# Substitutions in a nanobody designed against a cyanobacterial response regulator

The target was the CheY-like receiver domain of a response regulator from Cyanophyceae. The site lay mostly on helices and combined charged side chains with nonpolar and aromatic ones.

Target sequence: MPLILIVDDAQFTRRVICKSLQKQGYITREASNGREAIGLLDEEVPDCILLDLLMPEFDGWDVLTFLKENNYQIPVIVITADIQETSRQHCFELGAKAVINKPPKPDELNNALKKILGCTEENAR

Starting nanobody: QVQLVESGGGLVQAGGSLRLSCAASGSTFNINLMGWYRQAPGKQRELVATILRRGFTYYADSVKGRFTISRDNAKNTVYLQMNSLKPEDTAVYYCRHEKISYGDSYDYWGQGTQVTVSS

Modelled complex:
């Protein structure tokens, strides 16, 4: 069973995503901020991270930077309300595999996860 | 009850070095994150560096290449080696220990140690 870490400071958003993924057979873990997310990576490495960019203190950009600088091989899907093209391109430069608008449509999220977890050589825009 | 005690602060000339340490007492097993924050007068407290139990690190851009964080898990102690110090590094430095796990999270702060960098 693939393990998905959901990182978002909004409790409602995390619950909706977790419920949808659990119905599809994923194991889910939650983090409400970036510091919690990197701490949990020390305990258990997920198969994929769903990452919000806009969080207080240690944000999603900090998490992406941390993963890149420490050479983590964990695919990241960014889920964010702010999808300007420059921000999208910067996510890919920091190693994100996909960028999805909030709220993520279940089909869109599921398709991205299947693509990412099925092939490590493919890149998402 | 966990207490964090910082030491190693003081007055130093620009370009100099200091080494901060922060030791924990009490029950401190399974600390995931150790780190250093600083607060200059009139400013918000900011993250300086953090280190995971397995040694992975993160640094603020303002200190990259000059500061090095390390930890000794056996002593529950975190260190900050500060080289090439600038007057802008003048602040009270606080250590932070976090235990993050499913169902339980603990967040411990030290009382702070003053670092003053003169030109």
């Amino acid at each position: 069973m693939p393990l998905i870490l959901i990182v978002d400071d909004a409790q409602f958003t995390r619950r909706v995503i977790c419920k949808s993924l659990q119905k599809q057979g994923y194991i889910t873990r939650e983090a409400s901020n970036g510091r919690e997310a990197i701490g949990l990576l020390d305990e258990e490495v997920p198969d994929c991270i769903l990452l919000d960019l806009l969080m207080p203190e240690f944000d999603g950009w900090d998490v992406l930077t941390f993963l890149k600088e420490n050479n983590y091989q964990i695919p990241v899907i960014v889920i964010t309300a702010d999808i300007q093209e420059t921000s999208r391109q910067h996510c890919f430069e920091l190693g994100a595999k996909a960028v999805i608008n909030k709220p993520p449509k279940p089909d869109e999220l599921n398709n991205a996860l299947k693509k990412i977890l099925g092939c490590t050589e493919e890149n998402a825009r | 009850q966990v207490q964090l005690v910082e030491s190693g602060g003081g007055l130093v000339q620009a370009g100099g070095s200091l080494r901060l340490s922060c030791a924990a007492s009490g029950s401190t097993f399974n600390i995931n994150l150790m780190g250093w924050y600083r607060q200059a007068p009139g400013k918000q407290r900011e993250l300086v560096a953090t280190i995971l139990r397995r040694g992975f690190t993160y640094y603020a851009d303002s200190v990259k290449g000059r500061f090095t964080i390390s930890r000794d898990n056996a002593k529950n102690t975190v260190y900050l080696q500060m080289n090439s110090l600038k007057p802008e590094d003048t602040a009270v430095y606080y250590c932070r220990h976090e235990k993050i796990s499913y169902g339980d999270s603990y967040d411990y702060w030290g009382q702070g140690t003053q670092v003053t960098v003169s030109s």

Residues are numbered sequentially along each chain, without an antibody numbering scheme. All structures and all effects of substitutions were computed, not measured.

## 1. N32M

With N32M, predicted binding went down. In the starting design, the binder's N32 in CDR1 hydrogen-bonded to target E43. Methionine cannot readily replace that bond, which may explain why the candidate could not be placed reliably on the target. N32 was retained.

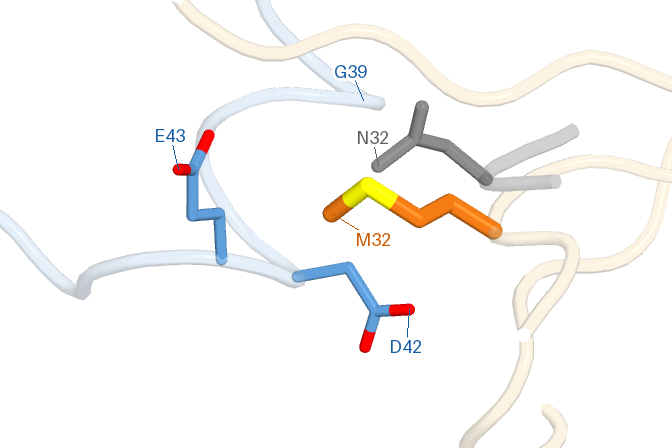
Close-up of N32M with target G39, D42 and E43, showing the old side chain in gray, the new one in orange and target residues in blue. Here and below, any dashes link polar atoms that lie close in one sampled model; some don't hold up in repeat predictions, and the text doesn't count them.

## 2. F56L

When F56L was introduced, predicted affinity rose. Leucine at this CDR2 position lay against target F66, N70 and Y72, just as phenylalanine had, so the patch apparently did not require an aromatic partner. Elsewhere, binder R96 stopped packing against target R35. The candidate became the best design so far.

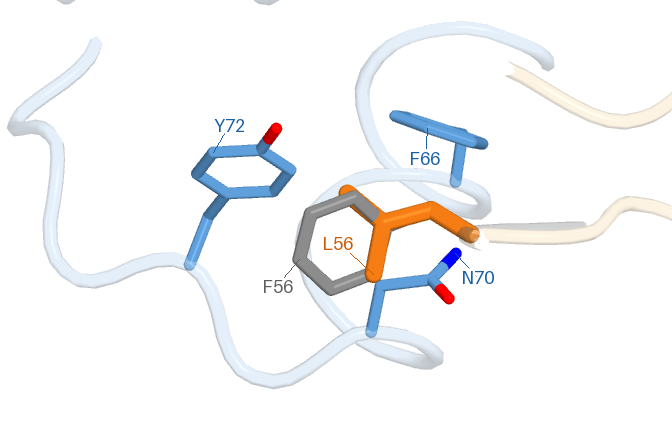
F56L with target F66, N70 and Y72.

## 3. S101A

The expected effect of S101A on affinity was detrimental. Both serine and alanine at this CDR3 position only grazed target L40, while binder R96 resumed packing against target R35. These contacts did not clearly explain the decline, and S101 was kept.

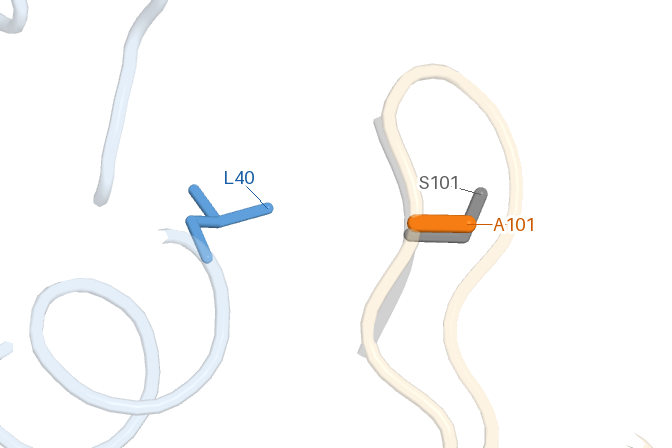
S101A with target L40.

## 4. L33R

With L33R, modelled binding dropped sharply, and no reliable complex emerged. The binder's L33 in CDR1 had rested against target R35 and I38. Arginine would bring a long, positive side chain to a nonpolar contact beside another arginine, a probable mismatch. Leucine stayed.

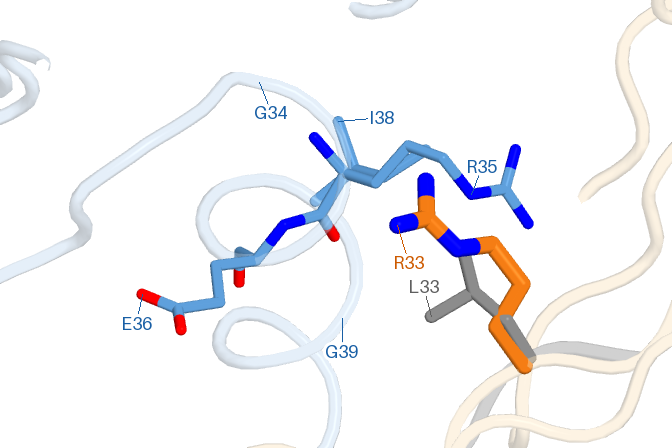
L33R, overlaid on the earlier design's pose, with target R35, I38 and G39.

## 5. R96H

Once R96H was in the binder, predicted affinity fell steeply. R96 in CDR3 sat close to target R35, so removing its positive charge might have relieved repulsion. Instead, the binding arrangement became uncertain. The contacts did not reveal why arginine was preferred, but it was retained.

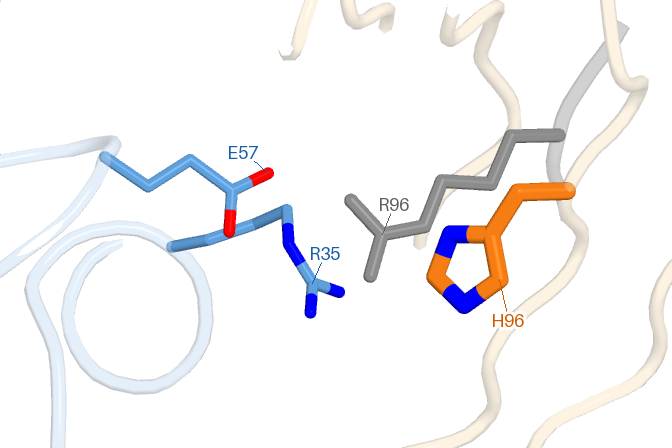
R96H with target R35 and E57.

## 6. N32Y

The computed effect of N32Y on affinity was strongly detrimental, leaving no dependable model of the complex. In the best design so far, N32 lay against target G39 and hydrogen-bonded to its backbone and to target E43. Tyrosine, like methionine, was probably too large to reproduce this close polar fit, and it was discarded.

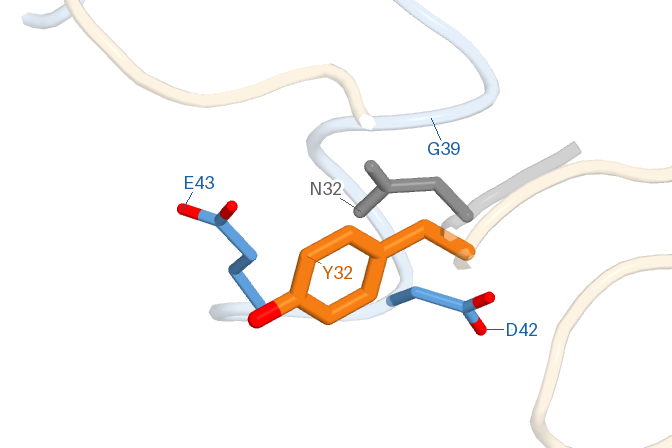
N32Y with target G39, D42 and E43.

## 7. R54H+R96Q

With R54H+R96Q, predicted binding went down substantially, and the nanobody's placement was unresolved. R54 in CDR2 had packed against target D42, and R96 had neighboured target R35. Losing a positive charge near the aspartate may have been costly, but position 96 had already proved sensitive, so the effects could not be separated. Both arginines were kept.

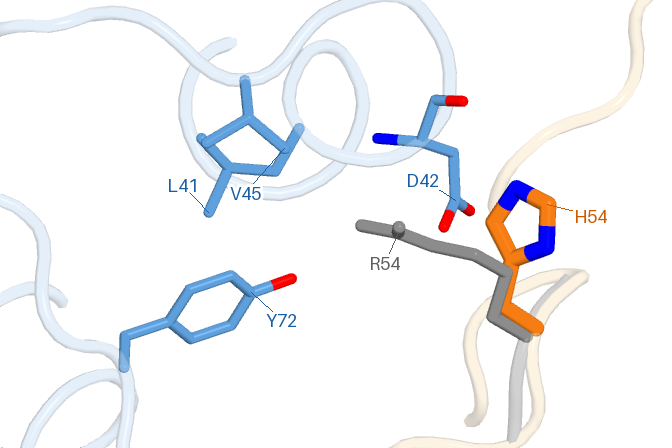
R54H, overlaid on the earlier design's pose, with target L41, D42 and Y72.

## 8. L56I

When L56I was introduced, modelled affinity fell. Isoleucine touched the same target residues as leucine, F66, N70 and Y72, and binder N32 added packing against target D42. The contacts did not account for the loss, although branching next to the backbone may have suited this CDR2 position poorly. L56 remained.

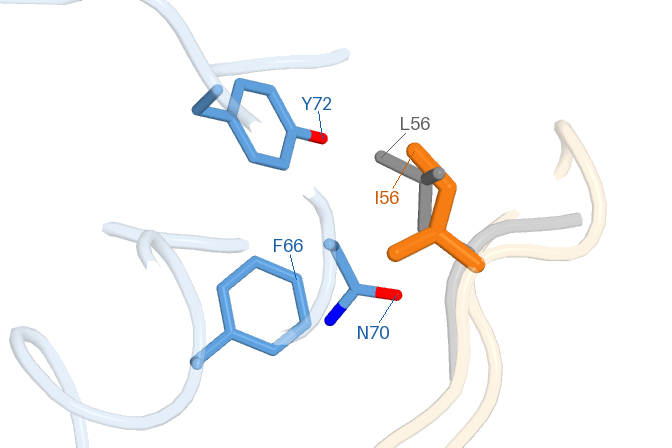
L56I with target F66, N70 and Y72.

## 9. T50N+R54I

The expected effect of T50N+R54I on affinity was severely detrimental, with no well-defined complex. In CDR2, T50 had hydrogen-bonded to target R35, and R54 had lain against target D42. Asparagine might have misaligned the bond, and isoleucine offered no charge to complement the aspartate. Either could have been responsible, and neither was adopted.

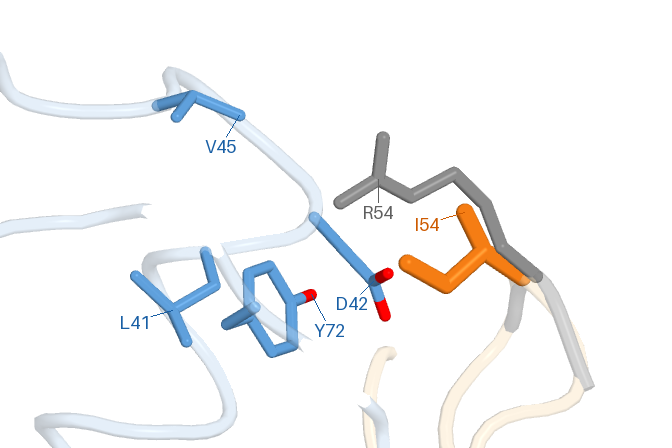
R54I, overlaid on the earlier design's pose, with target L41, D42 and Y72.

## 10. L33F

With L33F, computed binding declined greatly, and the model gave no trustworthy placement. Phenylalanine preserved the nonpolar character of the binder's L33, but its rigid ring may not have fitted against target R35 and I38. Together with L33R, this suggested that size and shape mattered here, and leucine was kept.

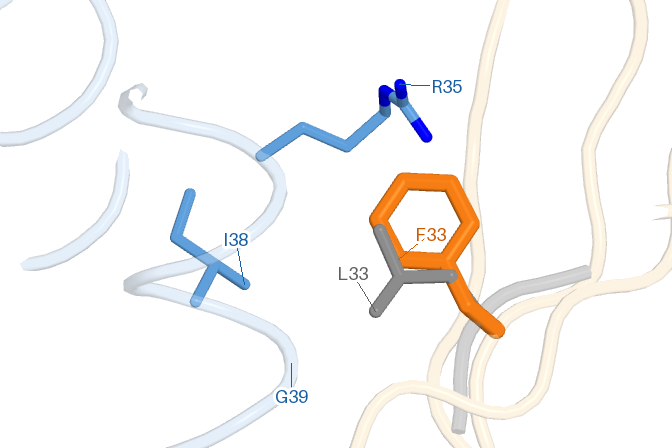
L33F with target R35, I38 and G39.

## 11. Y58L

After Y58L was introduced, predicted affinity decreased. The binder's Y58 in CDR2 had packed against target F58, T65 and F66 and hydrogen-bonded to target D62. Leucine reached both phenylalanines but lost the threonine contact and the hydrogen bond, while binder L33 lost contact with target I38. Tyrosine, which was retained, appeared to suit this mixed surface by supplying both a ring and a hydroxyl.

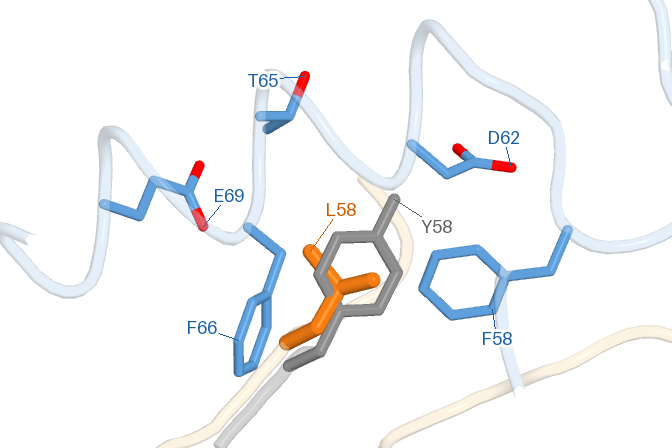
Y58L with target F58, D62, T65 and F66.

## 12. L52Q+Y102F

The modelled effect of L52Q+Y102F on affinity was highly detrimental, and the bound arrangement was unreliable. L52 in CDR2 had contacted target I38, D42 and F66, while Y102 in CDR3 had contacted target R29 and L40. The pair put a polar amide into a largely nonpolar patch and removed a hydroxyl from CDR3. Either change could have contributed, and both were dropped.

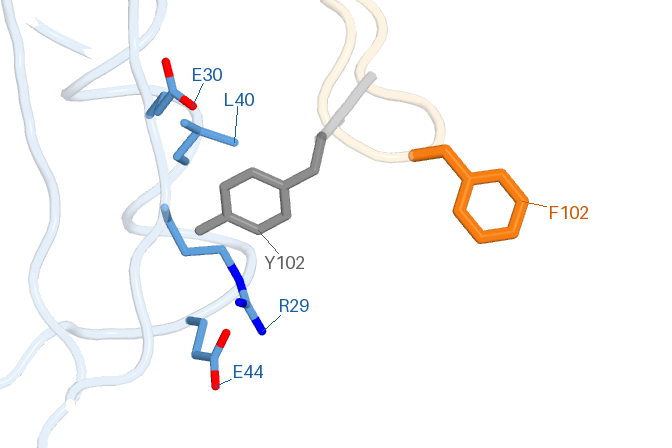
Y102F, overlaid on the earlier design's pose, with target R29, L40 and E44.

## 13. L33E+R54Y

With L33E+R54Y, predicted binding weakened sharply, and no credible complex was obtained. Glutamate at binder position 33 could in principle have paired with target R35, but it would have replaced leucine's nonpolar contact with target I38. Tyrosine also removed the binder's positive charge beside target D42. Their separate effects were unknown, and neither was carried forward.

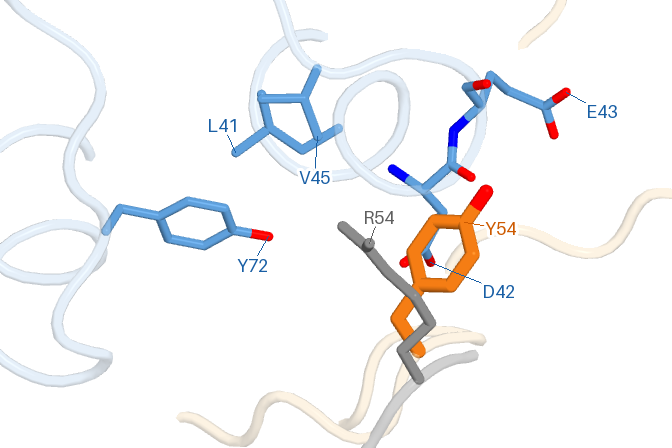
R54Y, overlaid on the earlier design's pose, with target L41, D42 and Y72.

## 14. L52I

When L52I was introduced, predicted affinity rose substantially. Isoleucine kept leucine's contacts with target I38, D42 and F66. Nearby, binder R54 gained a backbone hydrogen bond with target D42, and binder R96 again packed against target R35. The differently branched side chain may have seated CDR2 more favorably while keeping the contact nonpolar. The candidate became the best design so far.

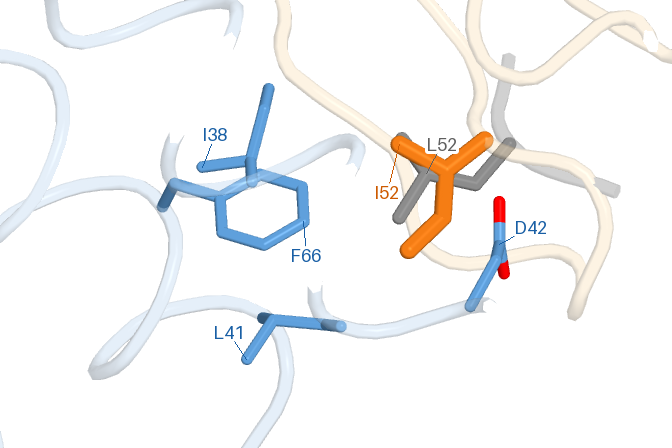
L52I with target I38, D42 and F66.

## 15. L56A+S105T

The expected effect of L56A+S105T on affinity was beneficial. Alanine still contacted target F66, N70 and Y72, and threonine in CDR3, like serine, only brushed target E36. Binder Y102 gained a hydrogen bond to target E44, whereas binder R54 lost those to target Y72 and the backbone of target L41. Neither substitution could be credited alone, although position 56 evidently tolerated a small side chain. Both were carried forward.

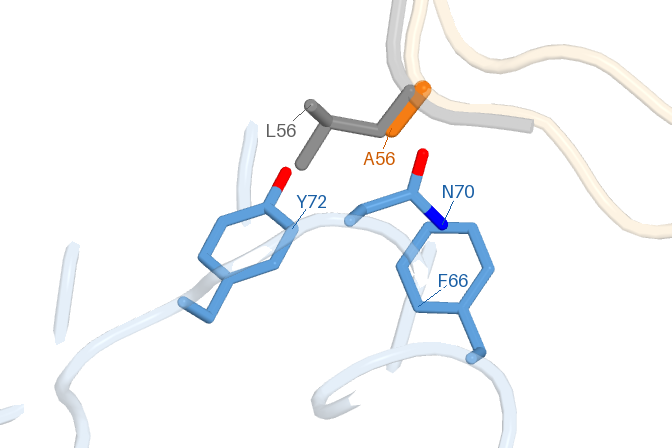
L56A with target F66, N70 and Y72.

## 16. E98D

With E98D, computed binding stayed about the same. The shorter aspartate in CDR3 preserved the salt bridge to target R35 but lost glutamate's packing against it, while binder T105 moved into contact with target E36. Charge therefore seemed more important than length here. E98 was retained.

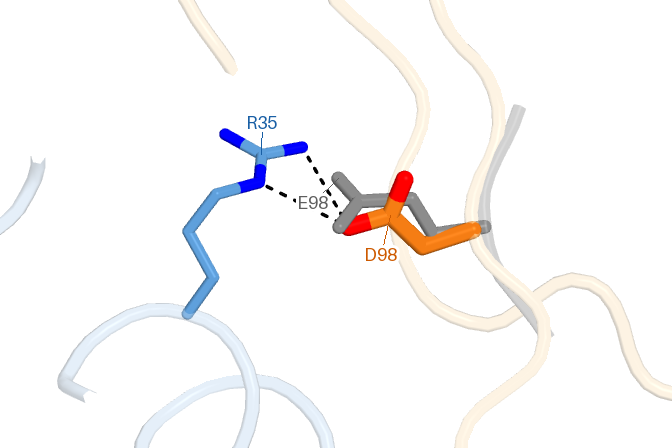
E98D with target R35.

## 17. L33R

When L33R was introduced into the updated design, predicted affinity again fell steeply, and the complex could not be modelled with confidence. The binder's L33 had still packed against target R35 and I38, and the intervening substitutions had apparently made no room for a long, positive side chain. Leucine was kept.

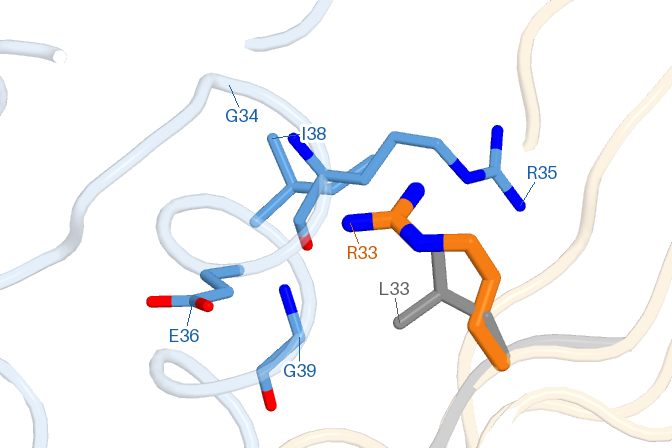
L33R, overlaid on the earlier design's pose, with target R35, I38 and G39.

## Best design and preferences of the target

The best design overall was candidate 15, which differed from the start by L52I+F56A+S105T. Its interface was modelled with confidence, and its predicted binding was far better than that of the starting nanobody.

Final sequence: QVQLVESGGGLVQAGGSLRLSCAASGSTFNINLMGWYRQAPGKQRELVATIIRRGATYYADSVKGRFTISRDNAKNTVYLQMNSLKPEDTAVYYCRHEKISYGDTYDYWGQGTQVTVSS

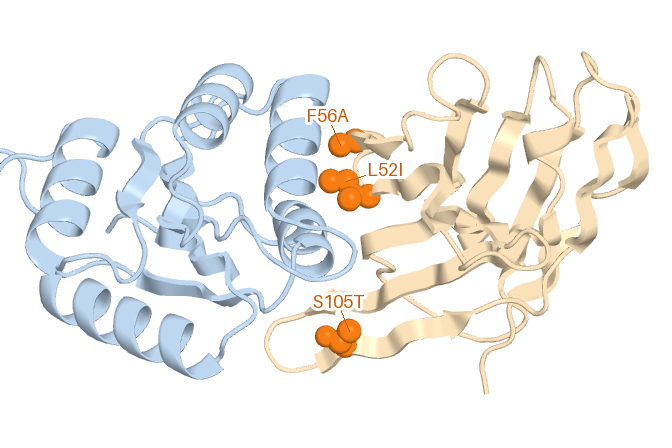
The final complex, with the target in pale blue, the binder in pale orange and side chains that differ from the start as orange spheres.

The predictions favored aliphatic side chains of particular shapes around target I38: leucine at binder position 33 and isoleucine at 52. Against target F66, N70 and Y72, position 56 did better with leucine than with phenylalanine or isoleucine, and it accepted alanine alongside S105T. Position 58 favored tyrosine, which spanned the target's two phenylalanines and bonded to its D62.

Among polar contacts, the predictions favored a compact hydrogen-bonding residue at binder position 32, facing target G39 and E43, and accepted either acidic residue at 98, facing target R35. They also favored keeping R96 and S101, for reasons the contacts left unclear. Binder T50, R54 and Y102 contributed contacts but were changed only in pairs, so their individual importance remained uncertain. Binder Y37, L47, R53, T57, K64 and I100 also formed part of the interface but were not varied.

The changes to avoid, according to the predictions, were larger residues at binder position 32, charged or aromatic residues at 33, loss of the tyrosine at 58, and removal of R96 merely because it sat near a like charge.